# Fitting a minibinder to a phage protein from Acinetobacter baumannii

This site asks a binder to cover greasy and aromatic side chains while accommodating the charges around them. The target, a phage protein from Acinetobacter baumannii, presents tyrosines on its strands and a mixture of aliphatic and acidic residues on neighbouring loops. All structures and binding outcomes here are computed, and none has been checked by experiment.

Target sequence: MNLLPLAKLLQTKQVGITGQTIFVNMIPISAPKGVLLRNDLPGTEIDYELPGYFKTGFVVIVRDTSFDLAEQRMQRVSEVLTLNDTTVGDFHFNYCRPKTRPNAYPMSAGNLIELAAEYSVCGYEIKGE

Starting binder, 73 residues: SREIVKELASLLKNNPVIFLYKVNRYAKGLKNEGIRARIKQVFQQFDDTDDKEEMRRYRQELLELMKEGLASN

Predicted structure:
């Protein structure tokens, strides 16, 4: 699915700045902190009867310098991205919500903490309304 | 209310995504709470299935529920 509306919503709600601390599909190795929104494999199914309808998953990955800061960042993301019957720009979300609790990875080179959570999302594009 | 039904019937045929959006918006204005609750349930069933034939049936059911709801307003 197109994750840009959710990235813009995070910026509007002051979770971060797109391109600096909010990223879609790829986060720079050099970024010291932030939020990554990444599409799930195997991708979003296309329904030719319902163009723009989506029912899929995506992953939120947060990065920070400590576990407590990463948890706080993930909590802020969940507060903003928990949606029910909500229109955001050209998109209507029937729901968007965490599917899993955050899971931590071991520290990597650079001593940064990453947490990941899966999200479920359903909605449609309303462009042309 | 006849204009709304004509609009929804046309959208169901020509732009089913906008049909879903418009039904969701118009259903909130229905006075009959039982019909509003049934419409909400049908939307949930629609979002929970991957069966394309069921999804078509649910869209048709939404139109019929809107006809009933608008007639009883």
């Amino acid at each position: 699915m197109n994750l840009l509306p959710l990235a813009k919503l995070l910026q509007t709600k002051q979770v971060g700045i797109t391109g600096q601390t909010i990223f879609v599909n790829m986060i720079p190795i050099s970024a010291p902190k932030g939020v990554l929104l990444r599409n799930d494999l195997p991708g979003t199914e296309i329904d030719y009867e319902l163009p723009g309808y989506f029912k899929t998953g995506f992953v939120v990955i947060v990065r920070d310098t400590s576990f407590d800061l990463a948890e706080q960042r993930m909590q802020r993301v969940s507060e903003v991205l928990t949606l029910n019957d909500t229109t955001v720009g050209d998109f209507h979300f029937n729901y968007c919500r965490p599917k899993t609790r955050p899971n931590a990875y071991p520290m990597s080179a650079g001593n940064l903490i990453e947490l990941a959570a899966e999200y479920s999302v359903c909605g449609y594009e309303i462009k042309g309304e | 209310s006849r204009e709304i039904v004509k609009e929804l019937a046309s959208l169901l045929k020509n732009n089913p995504v906008i049909f879903l959006y418009k039904v969701n918006r118009y259903a909130k204005g229905l006075k009959n709470e039982g019909i509003r609750a049934r419409i909400k349930q049908v939307f949930q069933q629609f979002d929970d299935t991957d069966d394309k034939e069921e999804m078509r049936r649910y869209r048709q059911e939404l139109l019929e529920l809107m006809k009933e709801g608008l007639a009883s307003n």

Each design adds one mutation to the incumbent, the best design so far, and is compared with it. A mutation is carried forward only where stated.

## The acidic loop and the aromatic patch

What does p.Arg59Glu do in helix 4, where the binder's arginine pairs with target Glu49 and rests against Leu50?

Result: Predicted affinity falls. The salt bridge disappears, the glutamate only grazes Leu50, and binder Arg56 stops packing against Glu49. An acid facing an acid is the likely cost.

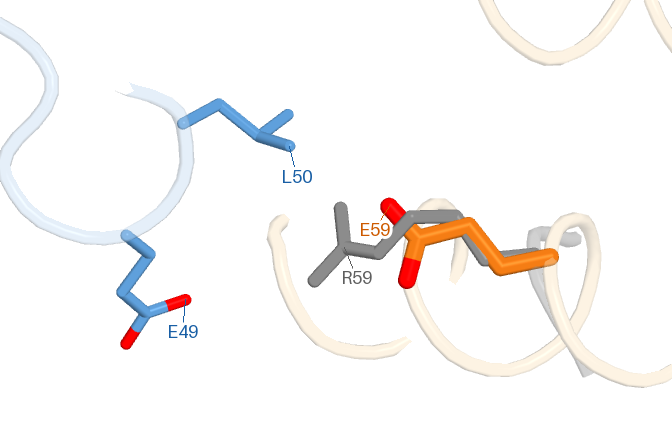
Binder p.Arg59Glu beside target Glu49 and Leu50, with the old side chain gray, the new one orange and target residues blue. In every panel, a dashed line is a polar contact in that particular model; the discussion ignores those that don't recur across predictions.

Binder Tyr21, in helix 2, lies against target His92, Tyr124, Ile126 and Glu129. How does p.Tyr21Arg fare?

Result: The design is predicted to bind more weakly. Arginine forms a salt bridge with Glu129 but loses His92, and binder Ile18 and Leu20 lose packing too. Despite new backbone hydrogen bonds elsewhere, the flat ring seems the better fit.

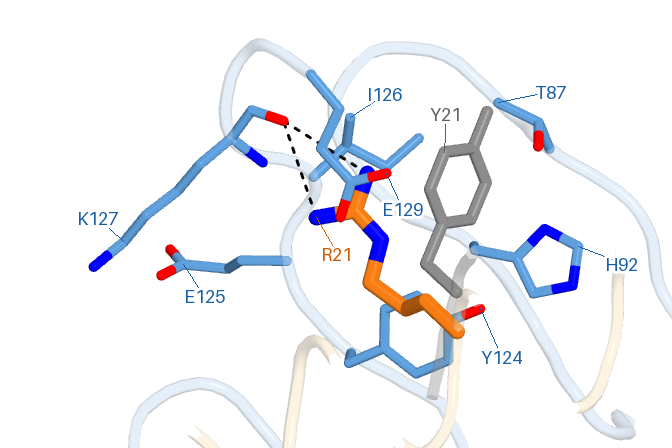
Binder p.Tyr21Arg among target His92, Tyr124, Ile126 and Glu129.

What follows from p.Pro16Glu, at a helix 2 proline that just brushes target Glu49 and Leu50?

Result: Predicted affinity drops. The new carboxylate sits near Glu49, and the two probably repel.

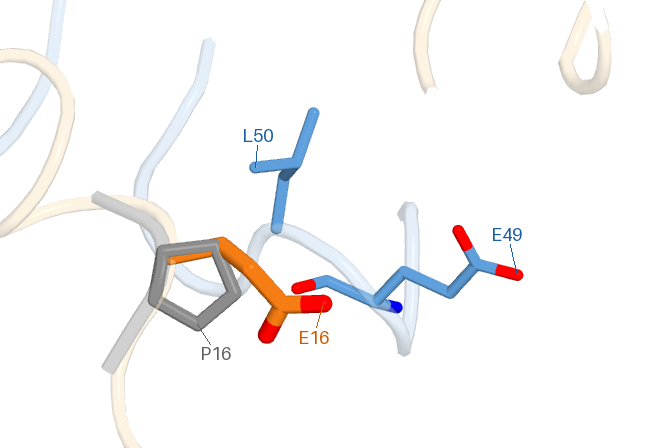
Binder p.Pro16Glu near target Glu49 and Leu50.

And p.Pro16Phe, which brings an aromatic ring to the same light contact?

Result: Predicted affinity falls sharply, and no reliable binding arrangement emerges. Both replacements are larger and free the backbone, so proline's compactness or rigidity may matter.

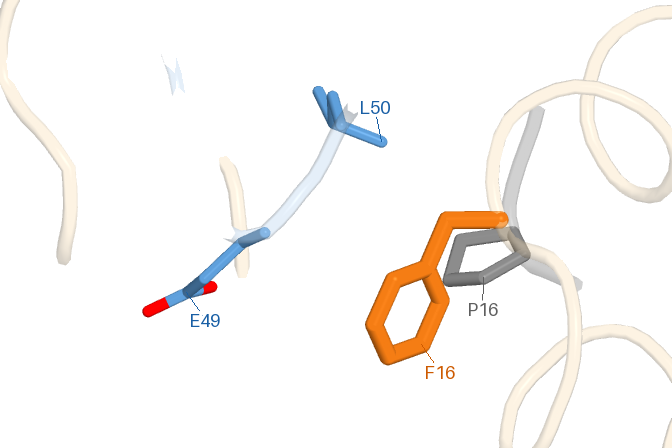
Binder p.Pro16Phe near target Glu49 and Leu50.

Binder Leu20, in helix 2, leans on target Tyr124. What is the effect of p.Leu20Phe?

Result: Weaker binding is predicted. The ring reaches target Leu50 as well as Tyr124, but binder Val17, Tyr21 and Arg56 each give up a packing contact. The extra bulk may displace its neighbours.

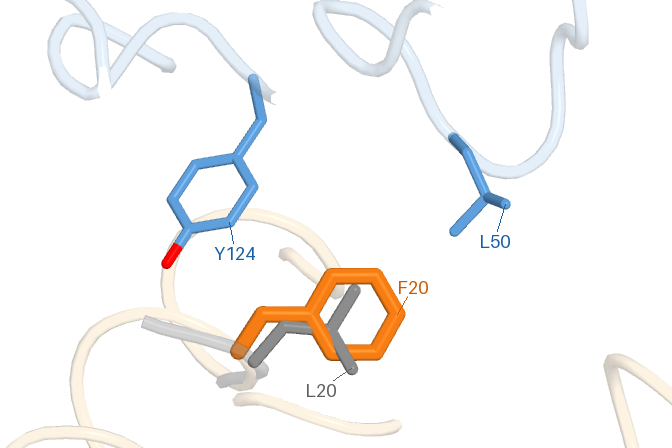
Binder p.Leu20Phe with target Leu50 and Tyr124.

## Helix 2 against the strands

What happens with p.Asn24Arg, where the binder's asparagine hydrogen-bonds to target Asp85?

Result: The design is predicted to bind far more tightly and becomes the incumbent. Arg24 hydrogen-bonds to target Asn94 and Tyr124 and packs against both. Binder Val17 gains contact with target Gly52 and Tyr53, although Tyr21 loses its packing on Glu129. No salt bridge to Asp85 appears, so the benefit probably comes from arginine's reach and its ability to pack and donate hydrogen bonds at once.

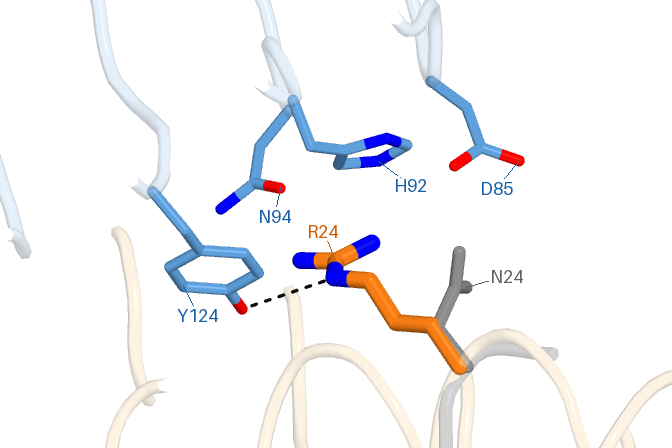
Binder p.Asn24Arg among target Asp85, His92, Asn94 and Tyr124.

With Arg24 present, how does p.Leu20Phe behave at the leucine's contact with target Tyr124?

Result: Predicted affinity falls steeply, leaving no trustworthy model of the complex. Phenylalanine again seems too bulky, perhaps more so now that Arg24 also uses Tyr124.

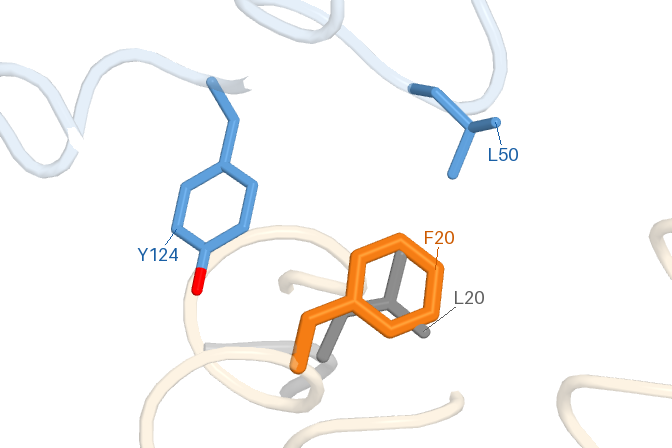
Binder p.Leu20Phe, in the Arg24 background, with target Leu50 and Tyr124.

## Polar contacts from helices 3 and 4

The binder's Asp47, in helix 3, hydrogen-bonds to target Tyr53 and Asn94, makes a backbone hydrogen bond with Lys55 and touches Cys122. What does p.Asp47Asn do?

Result: Much weaker binding is predicted, with no dependable placement on the target. Asparagine is similar in size but neutral, and swaps an accepting oxygen for a donor. This network apparently needs the carboxylate.

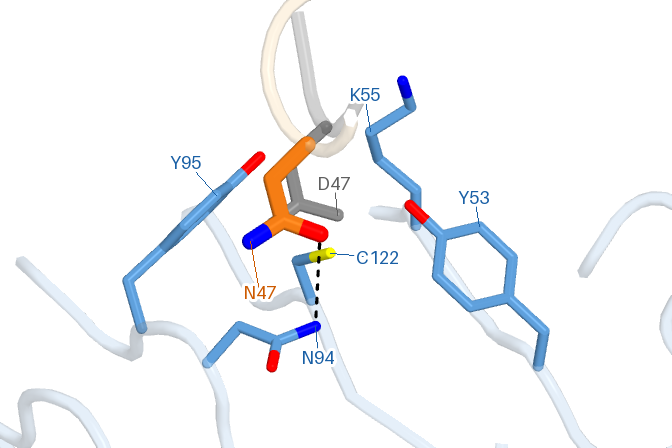
Binder p.Asp47Asn among target Tyr53, Lys55, Asn94 and Cys122.

Binder Lys52, in helix 4, forms a salt bridge with the target's own Asp47. How does p.Lys52Pro fare?

Result: Predicted affinity plunges, and the binder's position becomes uncertain. Proline cannot pair with the acid and might also disturb the helix.

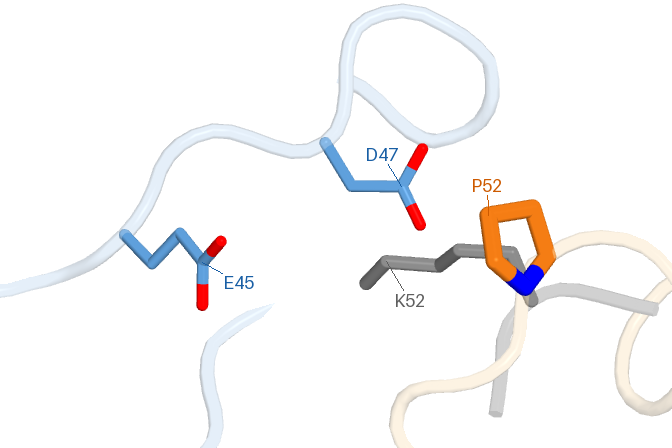
Binder p.Lys52Pro near target Glu45 and Asp47.

What about p.Lys52Asn, a polar replacement at that salt bridge?

Result: This design too is predicted to bind far more weakly and has no convincing bound model. Since both replacements remove a long, positive side chain, that loss is a likelier shared cause than proline's backbone effect.

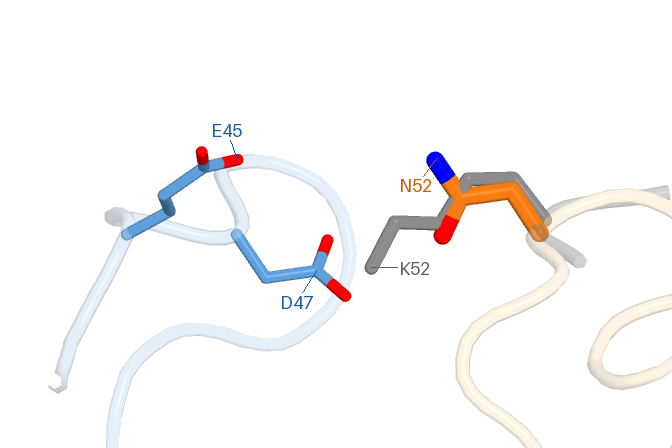
Binder p.Lys52Asn near target Glu45 and Asp47.

## Along helices 2 and 3

What comes of p.Lys22Arg in helix 2, where the binder's lysine pairs with target Glu129?

Result: Predicted affinity rises, and this design, carrying Arg22 and Arg24, becomes the incumbent. The same salt bridge remains, so the contacts alone do not explain the gain. Arginine's forked tip may meet the carboxylate more favorably.

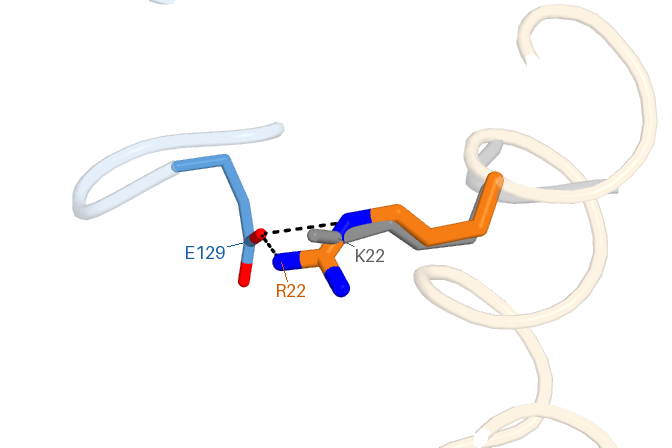
Binder p.Lys22Arg with target Glu129.

Binder Val17, in helix 2, nestles among target Leu50, Gly52, Tyr53 and Tyr124. What does p.Val17Pro do?

Result: Predicted affinity drops greatly, and no credible complex is found. A second proline directly after Pro16 could distort the helix and spoil this close fit.

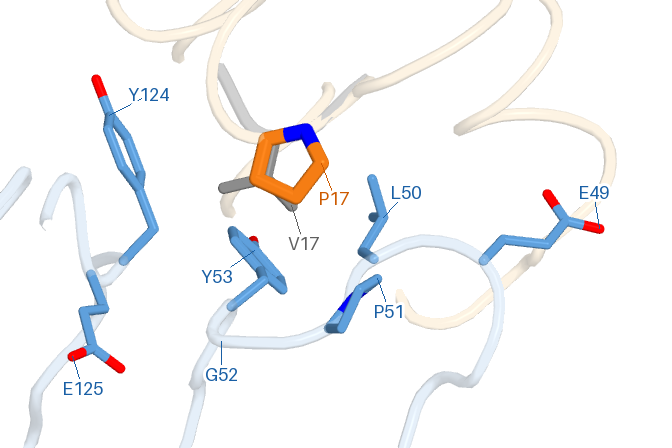
Binder p.Val17Pro among target Leu50, Gly52, Tyr53 and Tyr124.

How does p.Val42Ala fare, at a helix 3 position with no lasting target contact?

Result: Predicted affinity is essentially unchanged, and the incumbent stays. Alanine makes no stable contact either, which probably explains the indifference.

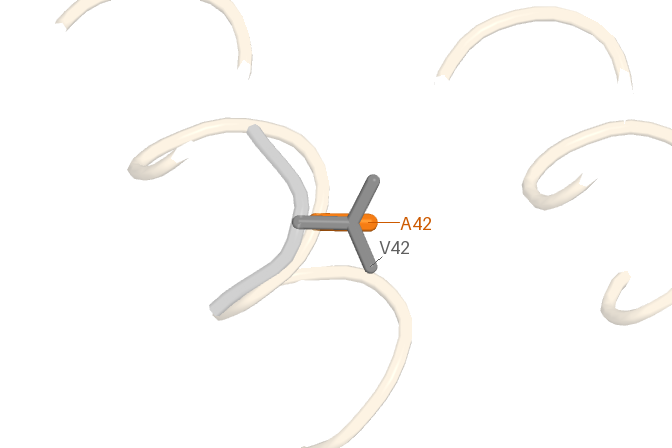
Binder p.Val42Ala, with no target residue close enough to draw.

Binder Ile18, in helix 2, packs against target Ile126 and Glu129. What follows from p.Ile18Gln?

Result: The design is predicted to bind much more weakly. Glutamine trades that packing for a hydrogen bond to the backbone of target Lys127. Binder Val17 and Met55 also lose contact with target Tyr53, and Arg24 stops packing on Tyr124. The hydrophobic side chain seems to help seat the wider interface.

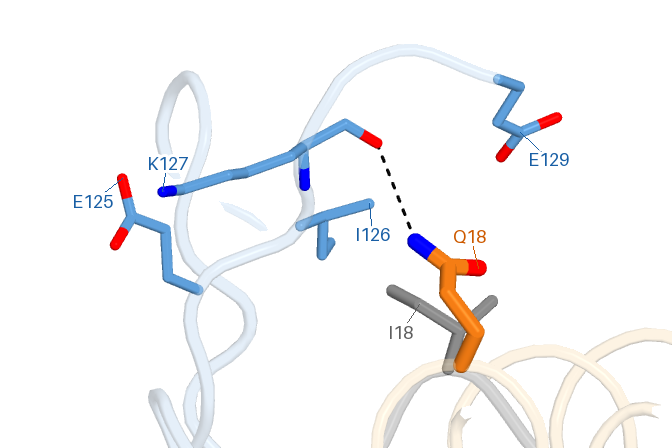
Binder p.Ile18Gln near target Ile126, Lys127 and Glu129.

What does the reversal p.Arg24Asn do, given the arginine's packing and hydrogen bonds with target Asn94 and Tyr124?

Result: Predicted affinity falls. Asparagine returns to target Asp85, and binder Val17 loses target Tyr53. This supports the idea that arginine's longer reach helps the neighbouring packing.

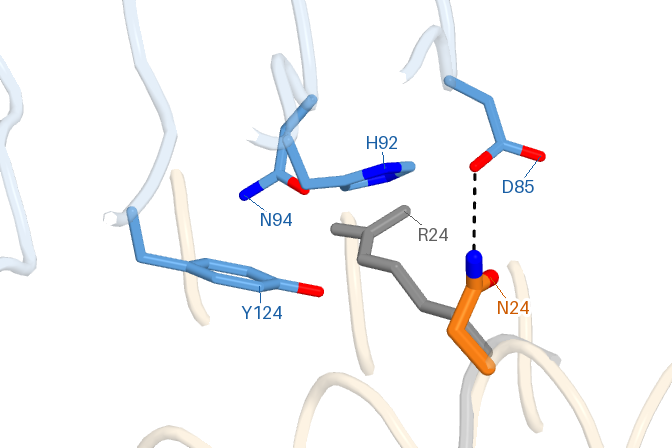
Binder p.Arg24Asn among target Asp85, Asn94 and Tyr124.

## Around the target's Glu49 and Leu50

Binder Phe46, in helix 3, rests on target Leu50 and Tyr53. What is the effect of p.Phe46Tyr?

Result: Far weaker binding is predicted, with no well-defined complex. The added hydroxyl may lack room or a hydrogen-bonding partner in this greasy spot.

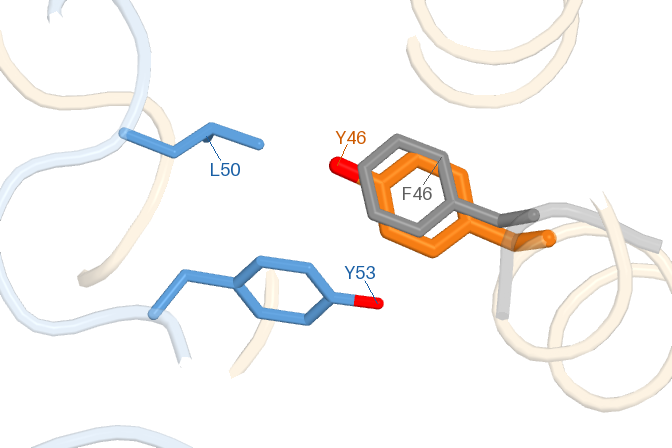
Binder p.Phe46Tyr with target Leu50 and Tyr53.

How does p.Arg56Lys fare in helix 4, where the binder's arginine forms a salt bridge with target Glu49?

Result: Predicted affinity declines. Lysine keeps the bridge, so the contacts offer no clear explanation, though arginine's broader charged group may suit the glutamate better.

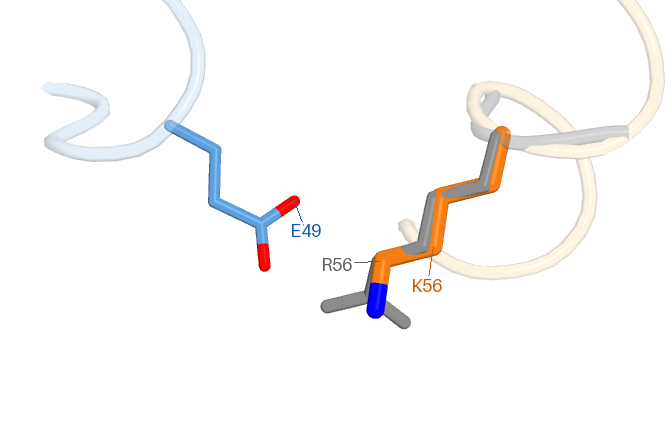
Binder p.Arg56Lys with target Glu49.

## What the target asks of a binder

The best design is p.Lys22Arg + p.Asn24Arg, predicted to bind far more tightly than the starting binder, with a confidently modelled interface.

Final sequence: SREIVKELASLLKNNPVIFLYRVRRYAKGLKNEGIRARIKQVFQQFDDTDDKEEMRRYRQELLELMKEGLASN

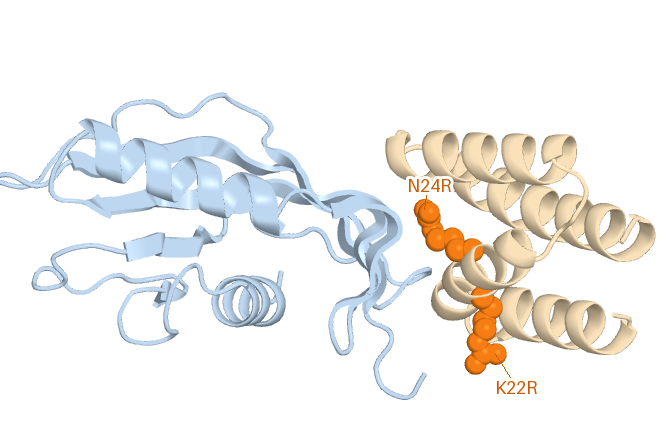
The final complex, with the target pale blue, the binder pale orange and the side chains that differ from the start as orange spheres.

The predictions favor closely fitted packing over target Leu50, Tyr53, Tyr124 and Ile126. On the binder, that means compact Pro16, aliphatic Val17, Ile18 and Leu20, and aromatic Tyr21 and Phe46.

Around this patch, they favor long, positive side chains facing the target's acids: binder Arg22 for Glu129, Lys52 for Asp47, and Arg56 and Arg59 for Glu49. Arginine outperforms lysine at both 22 and 56. Binder Arg24 suits target Asn94 and Tyr124, while binder position 47 prefers a carboxylate for its bonds to Tyr53 and Asn94.

The models argue against acids near target Glu49, extra bulk at binder positions 16 and 20, proline at 17, and loss of charge at 47 or 52. They also disfavor trading fitted packing for added polarity at 18, 21 or 46, even when a new hydrogen bond or salt bridge forms.